Trying mutations on a minibinder for MarR

The starting design was a 66-residue minibinder modelled against MarR, a DNA-binding transcriptional repressor from Actinomycetes. All structures and binding changes described here were computed, and none was measured.

Target sequence: MSSEREDLVAELLLRSRKLSTETVMFHAAIAEQNGLSAVESKVTDYLARLGPLTPKELAEYAGLAPASVTALVDRLERKGVVNRMPHPDDRRKVLVRVDPANVERAAPLWDFIVAAMKSIAAGYSDEQLQTVIGFLDQAAAITHESTVRLTHRSAE

Starting binder: QPPKLSNGTQFLRLLMLNAELREAVREGASDEELKEMIREGYRKIYGEDAEPSERFMERMIKSARQ

Predicted complex (target, then binder):
Amino acid sequence: MSSEREDLVAELLLRSRKLSTETVMFHAAIAEQNGLSAVESKVTDYLARLGPLTPKELAEYAGLAPASVTALVDRLERKGVVNRMPHPDDRRKVLVRVDPANVERAAPLWDFIVAAMKSIAAGYSDEQLQTVIGFLDQAAAITHESTVRLTHRSAE
Amino acid sequence: QPPKLSNGTQFLRLLMLNAELREAVREGASDEELKEMIREGYRKIYGEDAEPSERFMERMIKSARQ
């Protein structure tokens, strides 16, 4: 028989997986509403989280061939999602970034979930919210590290 | 003072601010420079009278440095 603490940790793991699944489904629905393919949405998310990236970095993060990245960036630029900017000190280098106007267009799609999350948070004390924030930070870091370990394992 | 931005706009602009901080970190920005970026971005999101807490700024900087 497991301890009550072991049962709570098991429940935590199950609910974390459930949240992860729902987050993936929500981002896919957002992408569909914006007329983006899954790959286009993944690349846009990398740019939103990591800032401007070179096409080479995008290819590496997305697991794409260089020609595929060029075509993808062209499509995203035509859709107004990203733009290209030259490197200030090396005109041969190109950076790709999220177009700020696209952020404003996407905002209505997030209104409900953000308001709902604020309503959920209102039921917690500041101290409880700080605990939850701390857990989410650690879980995100562990998940990222786990991804890196899996990808290095495949390459090595 | 302009009306509050919608919840979606506030959140997405916060994500953009987070990305700008990551780029500034890559370019060697100090903690003091990052805090000023956060204060400026925060006011654009929540209003000119809004001020982020020290804890909020410290957590955003820690996240940007990961």

The binder laid its first helix along the target. Its Phe11, Leu12 and Met16 covered a hydrophobic patch made of the target's Val103, Ala106, Ala107, Trp110 and Val114. Around that patch, the binder's Ser6 and the backbone of Gly8 hydrogen-bonded to the target's Asp111, Asn7 and Gln10 bonded to Lys118, and Arg13 formed a salt bridge with Glu104. Farther along, the binder's Arg22 bonded to the backbone of the target's Arg49, and Glu23 rested on Pro52. From the third helix, Arg55 reached the target's Gln130.

The first trial introduced Asn7Asp/Phe11Tyr/Arg55Glu/Ala64Val, and the binder ended up with far worse predicted binding. The model could no longer place it reliably. Phe11 had lain against the target's Trp110 and Val114, where tyrosine's hydroxyl might be costly to bury. But the binder's contacts with Lys118 and Gln130 were also subject to change, so the cause was uncertain. Position 64 had no regular contact to lose.

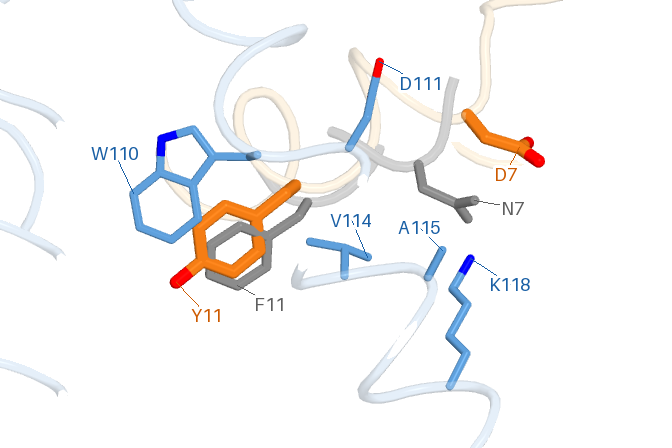
Asn7Asp and Phe11Tyr laid onto the earlier pose near the target's Trp110, Val114 and Lys118, with old side chains gray, new ones orange and target residues blue. In every panel, a dashed line is a polar contact in that particular model; the text goes by what most predictions agree on, which may be fewer bonds.

When the binder carried Ser6Asn/Asn7Leu/Phe11Glu/Arg13Glu, its predicted affinity fell sharply. Again no dependable pose emerged. In the old arrangement, Glu11 would have pressed a charge against the target's hydrophobic patch, Glu13 would have faced the like-charged Glu104, and Leu7 would have had no side-chain group to bond with Lys118. Any of these, or disturbing the bond from Ser6 to the target's Asp111, could have contributed.

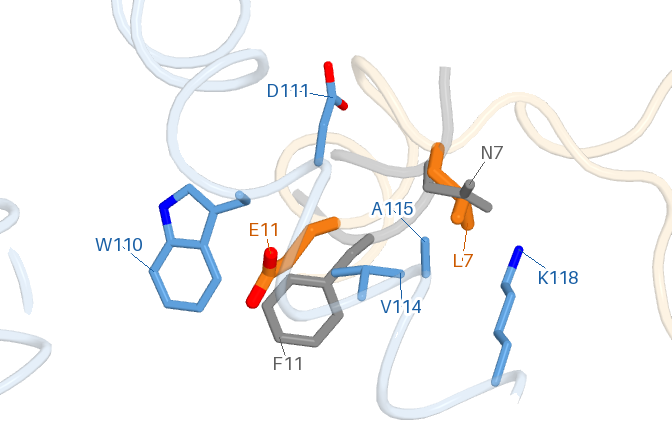
Asn7Leu and Phe11Glu laid onto the earlier pose beside the target's Trp110, Val114 and Lys118.

Leu15Trp/Glu23Met came out level with the starting design in the prediction. Leu15 had only grazed the target's Ala48, whereas tryptophan lay against Ala48 and Arg49 and bonded to the Ala48 backbone. Met23 kept the contact with the target's Pro52 and added Met85, Pro88 and Leu95. These extra contacts brought no clear benefit, for reasons the structure left unexplained.

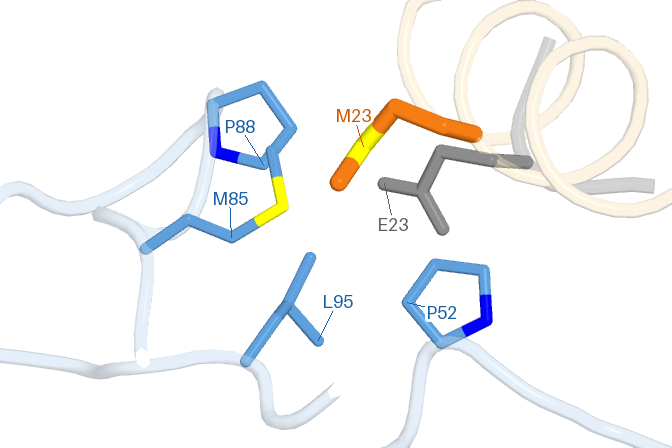
Glu23Met with the target's Pro52, Met85, Pro88 and Leu95.

Gly8Tyr/Arg55Leu made the modelled interaction much weaker. The binder's position became uncertain. Gly8 had sat close enough to bond to the target's Asp111 through its backbone, so a large ring there may have crowded the helix away. Leucine also could not replace the hydrogen bond from Arg55 to the target's Gln130.

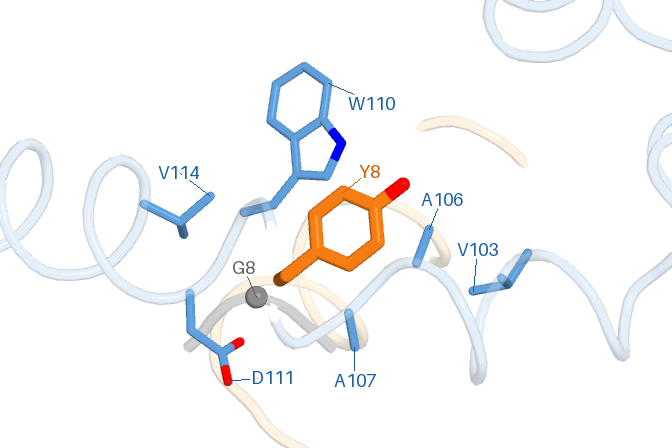
Gly8Tyr with the target's Ala107, Trp110, Asp111 and Val114.

With Leu15Asp/Arg55His, the binder was predicted to bind about as well as before. Asp15 brushed the target's Ala48 just as leucine had, while His55 let go of Gln130. Tolerance of a new charge and a lost hydrogen bond suggested that neither position bore much load.

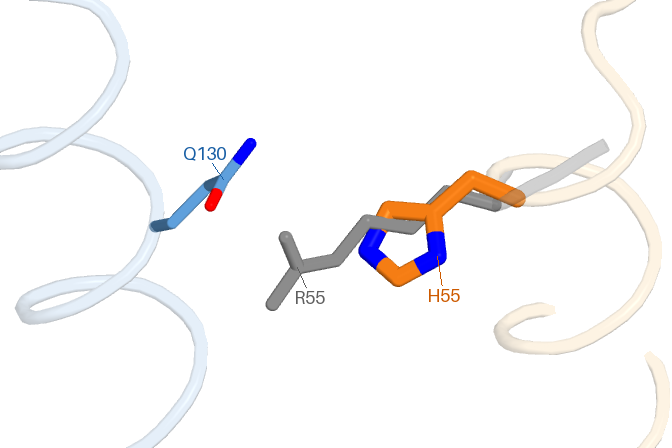
Arg55His beside the target's Gln130.

Asn7Gly/Arg26Glu/Arg55Lys/Arg59Glu lowered the expected affinity greatly. No convincing pose remained. Glycine removed the side chain that had met the target's Val114, Ala115 and Lys118, and may have loosened the start of the helix. The charge reversals hit binder residues with only glancing contacts, Arg26 near the target's Leu50 and Pro52 and Arg59 near Gln130 and Ile133. Their share of the loss was unknown.

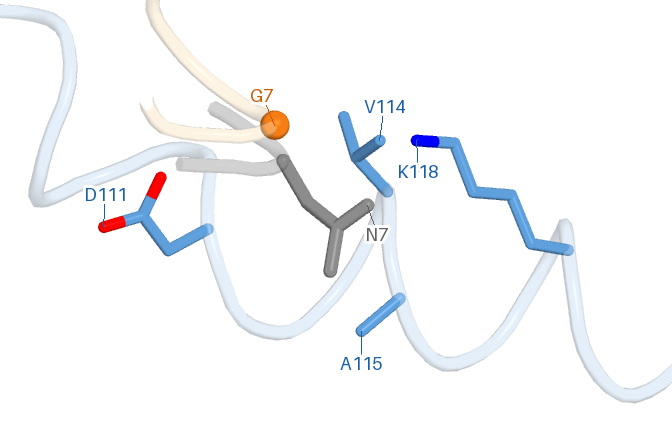
Asn7Gly with the target's Val114, Ala115 and Lys118.

Asn7Asp/Glu23Arg came out ahead in the prediction and became the best design so far. Asp7 preserved asparagine's fit against the target's Val114 and Ala115 while turning the hydrogen bond with Lys118 into a salt bridge. Arg23 stayed on the target's Pro52, bonded to its backbone and paired with Glu57. Both mutations supplied a complementary charge, and either could have driven the gain. Both were carried forward.

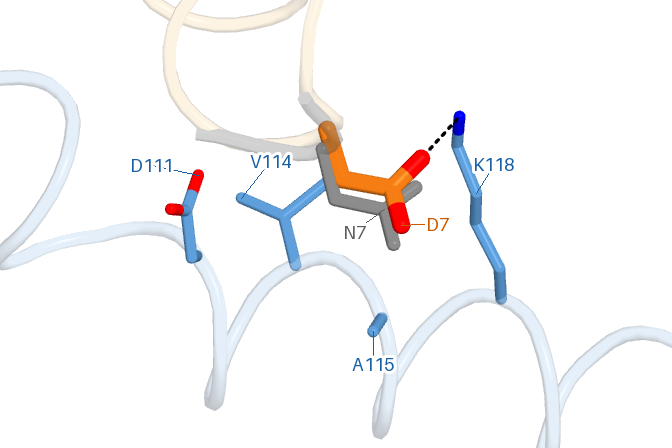
Asn7Asp with the target's Val114, Ala115 and Lys118.

Relative to that design, Leu15Tyr/Arg55Thr made the computed interaction neither stronger nor weaker. Tyr15 settled more fully against the target's Ala48, and Thr55 gave up the bond to Gln130. Both positions again looked permissive.

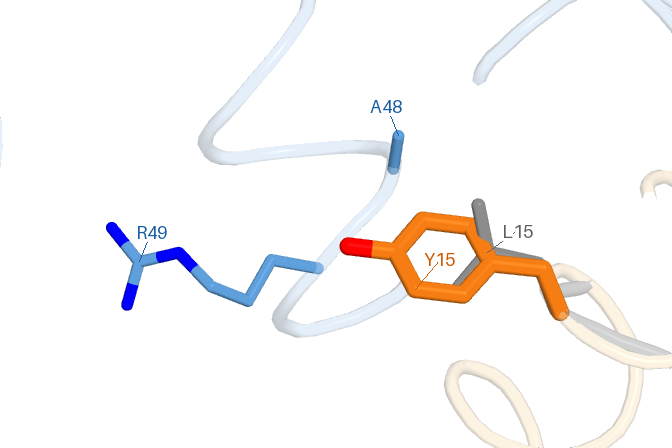
Leu15Tyr beside the target's Ala48 and Arg49.

As for Gly8Pro/Leu15Phe, predicted binding ended up far worse. Proline, which has no backbone NH to donate, lost glycine's bond to the target's Asp111 and pressed against Ala107, Trp110, Asp111 and Val114. The binder's Ser6 also lost Asp111, and Asp7 slipped off Val114 and Ala115. Phe15 merely skimmed the target's Ala48, as leucine had, making proline the likelier cause.

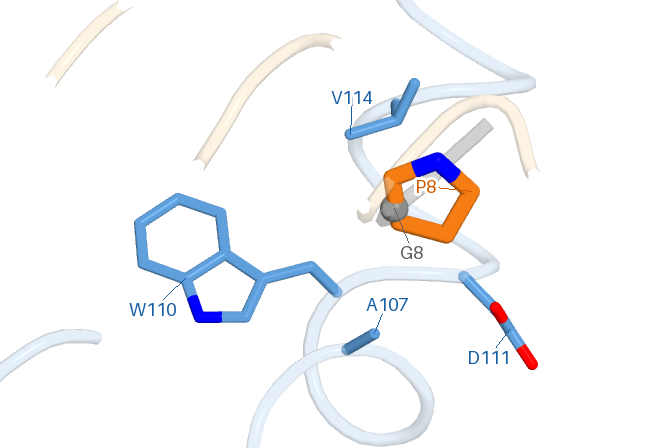
Gly8Pro with the target's Ala107, Trp110, Asp111 and Val114.

Under Arg23Lys/Arg55Asn, the modelled affinity held steady. Lys23 still lay on the target's Pro52 but lacked arginine's backbone hydrogen bond and its salt bridge to Glu57. Asn55 made no lasting contact. These polar links seemed dispensable, which hinted that Asp7 had mattered more in the earlier gain.

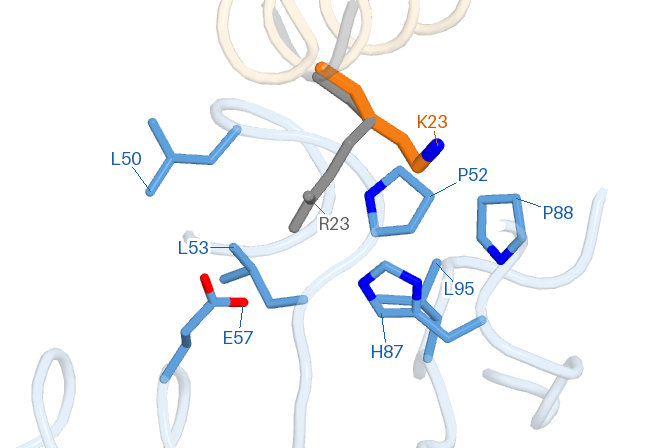
Arg23Lys near the target's Pro52 and Glu57.

Gly8His/Arg23Tyr was predicted to fall behind the best design so far. His8 made broad contact with the target from Ala107 to Val114 and bonded to Asp111, yet the binder's Ser6 and Asp7 lost the same contacts as with proline. Tyr23 traded arginine's polar links for contact with the target's Leu95, keeping Pro52. The repeated disturbance around position 8 suggested that a side chain there displaced its neighbours.

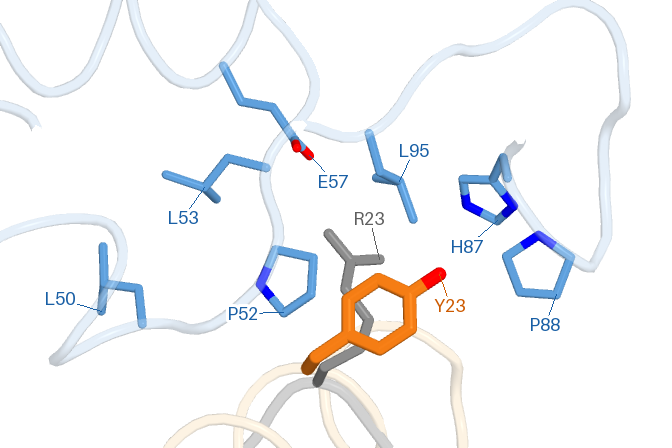
Arg23Tyr near the target's Pro52, Glu57 and Leu95.

Gly8Ser/Phe11Ile/Leu12Phe/Arg13Ser made the predicted interaction far weaker. Serine bonded to the target's Asp111, but even with this small side chain, the binder's Ser6 and Asp7 lost those contacts again. Ile11 left the target's Trp110 and hardly reached Val114, Phe12 lost Ala106, and Ser13 gave up the Glu104 salt bridge. The whole patch was less well covered, and no single mutation could be blamed.

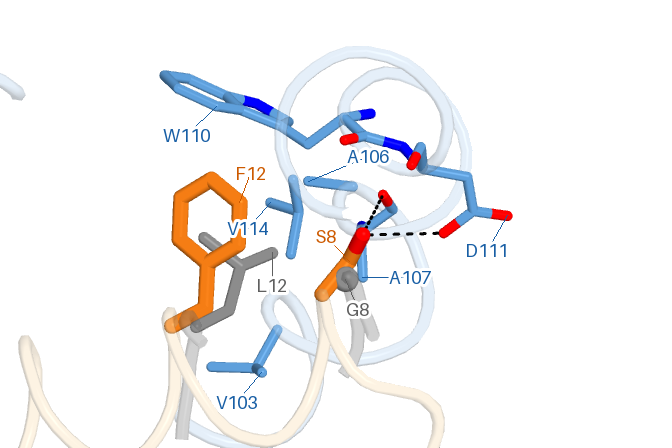
Gly8Ser and Leu12Phe with the target's Val103, Ala106, Ala107, Trp110 and Asp111.

With Gly8Met/Arg22Phe, the binder ended up binding much worse in the model. It had no reliable pose to inspect. Arg22 had been resting on the target's Leu50, and replacing it may have mattered, but methionine also fitted the pattern of trouble whenever a side chain was added next to the target's Asp111.

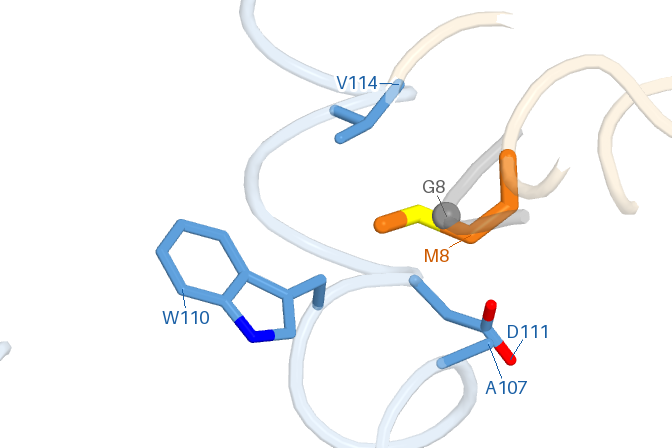
Gly8Met with the target's Ala107, Trp110, Asp111 and Val114.

When the binder carried Leu12Phe/Ala19Gln/Arg26Leu/Arg55Lys, its expected affinity fell. Phe12 again missed the target's Ala106, while Lys55 kept the bond to Gln130. Gln19 reached the target's Arg97 and the Val98 backbone, and Leu26 moved to Leu95, giving up arginine's backbone bonds to Leu50 and Pro52. The binder's Arg23 lost its polar links too. This end of the helix appeared to have shifted, with the new contacts failing to compensate.

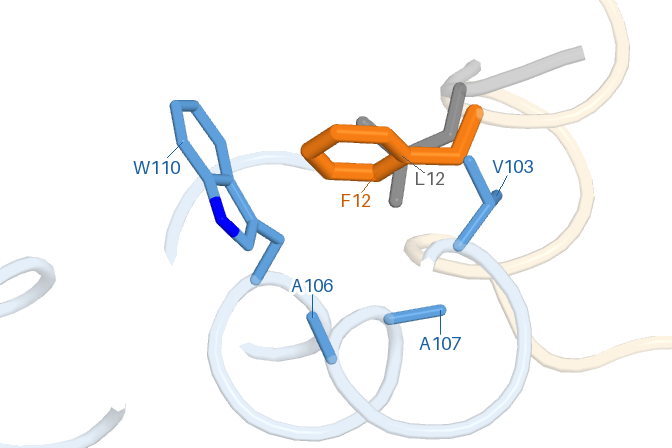
Leu12Phe with the target's Val103, Ala106, Ala107 and Trp110.

Ala19Gly/Glu20Tyr came out ahead of the best design so far in the prediction and replaced it. Glu20 had made no consistent contact, but tyrosine laid its ring on the target's Pro52 and hydrogen-bonded to Arg97. Gly19, like alanine, only skirted the target around Ala48 to Gly51. The new ring was the more obvious explanation, although glycine may have helped by making room.

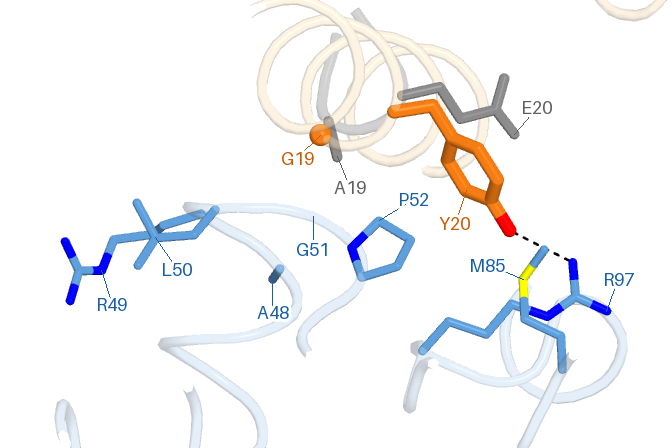
Ala19Gly and Glu20Tyr with the target's Ala48, Leu50, Gly51, Pro52 and Arg97.

Asn18Gln/Arg23Phe/Glu27Arg/Arg55Leu made the computed interaction stronger still, and all four mutations were kept. Phe23 exchanged arginine's polar links for a hydrophobic seat among the target's Pro52, Pro88 and Leu95. Glu27 had been near the like-charged Asp89 of the target, whereas Arg27 formed a salt bridge with it and rested on Pro88. Position 18 stayed clear of the target, Leu55 barely reached Gln130, and the binder's Arg26 stopped resting against Leu50. Positions 23 and 27 were thus the plausible sources of the gain, though neither was tested alone.

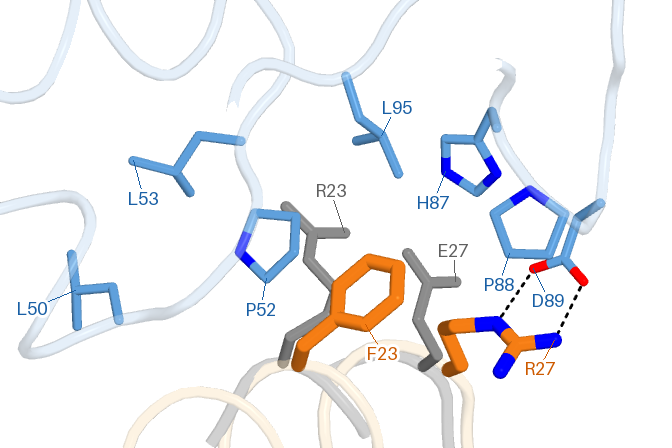
Arg23Phe and Glu27Arg with the target's Pro52, Pro88, Asp89 and Leu95.

Arg13Gln/Arg59Tyr left the binder with about the same predicted binding. Gln13 dropped the salt bridge to the target's Glu104. Meanwhile Tyr59 settled on the target's Ile133, Leu55 met Gln130, and the binder's Lys62 paired with Asp137. Either the gains offset the loss, or none of these contacts counted for much.

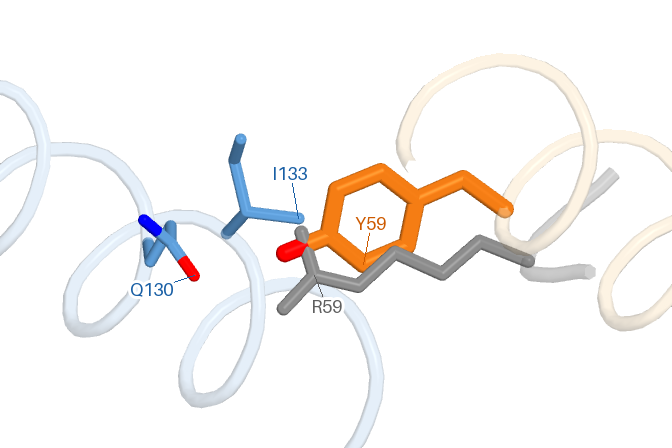
Arg59Tyr beside the target's Gln130 and Ile133.

With Leu12Asp/Tyr20Gln, the modelled affinity dropped steeply. Asp12 retained only the target's Val103, abandoning Ala106, Ala107 and Trp110, and Gln20 lost the contact with Pro52. The binder's Met16 also left the target's Val98, and Arg26 lost its bond to the Leu50 backbone. Removing nonpolar cover from both patches, while putting a charge into one, probably accounted for the drop.

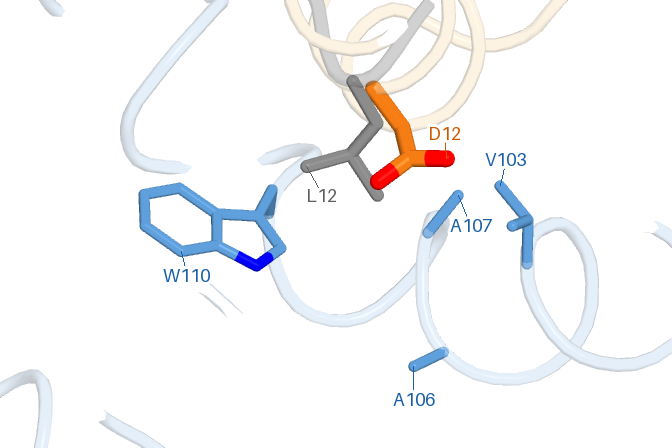
Leu12Asp with the target's Val103, Ala106, Ala107 and Trp110.

Arg27Glu/Ala50Lys was predicted to be level with the best design so far. Glu27 returned a negative charge to the vicinity of the target's Asp89 but found a hydrogen bond with His87. Position 50, in a binder loop, remained away from the target. The Asp89 salt bridge therefore seemed optional, pointing toward Phe23 as the likelier source of the earlier improvement.

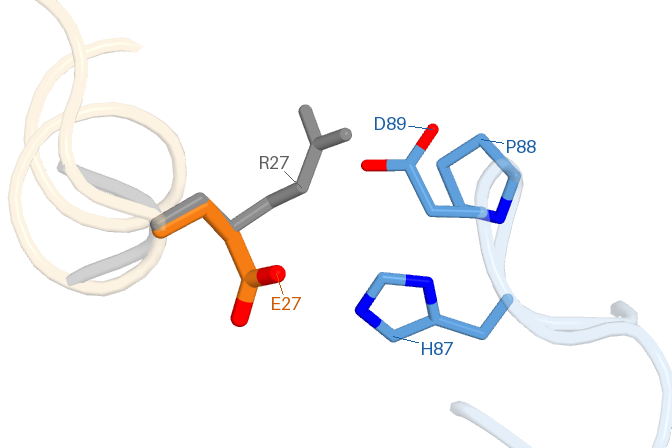
Arg27Glu with the target's His87, Pro88 and Asp89.

The best design overall carried Asn7Asp/Asn18Gln/Ala19Gly/Glu20Tyr/Glu23Phe/Glu27Arg/Arg55Leu. It was predicted to bind far better than the start, with a confidently modelled interface.

Final binder: QPPKLSDGTQFLRLLMLQGYLRFAVRRGASDEELKEMIREGYRKIYGEDAEPSELFMERMIKSARQ

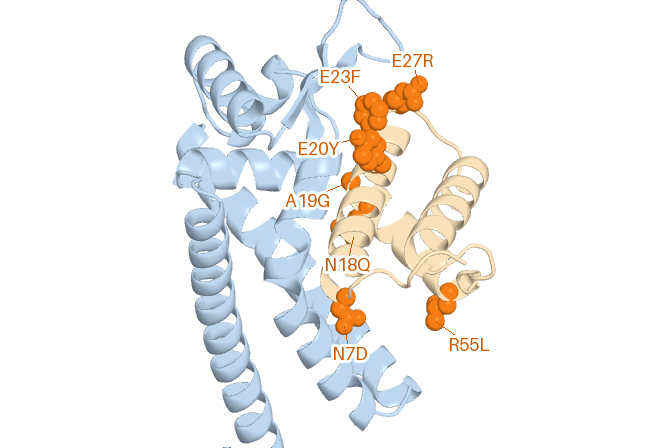
The final complex, with the target pale blue, the binder pale orange and side chains that differ from the start shown as orange spheres.

For this target, the predictions favored one helix spanning two hydrophobic patches. At the first, they favored Phe11 and Leu12 against the target's Trp110 and its neighbours, with Met16 reaching Val98 and Val103. Beside these, they favored aspartate at binder position 7 facing the target's Lys118, and glycine at 8, which let its own backbone and Ser6 meet Asp111. At the second patch, they favored aromatic rings at binder positions 20 and 23 over the target's Pro52, with Phe23 extending to Pro88 and Leu95. The best design also had glycine at 19, and Arg22 and Arg26 bonding to the nearby target backbone.

Binder positions 15 and 55 accepted varied side chains, and the salt bridges from 13 and 27 looked replaceable. The changes to avoid were any side chain at position 8 and replacements for Phe11 or Leu12, especially charged ones. Every variant containing such a change was predicted to bind worse, although each carried other mutations too.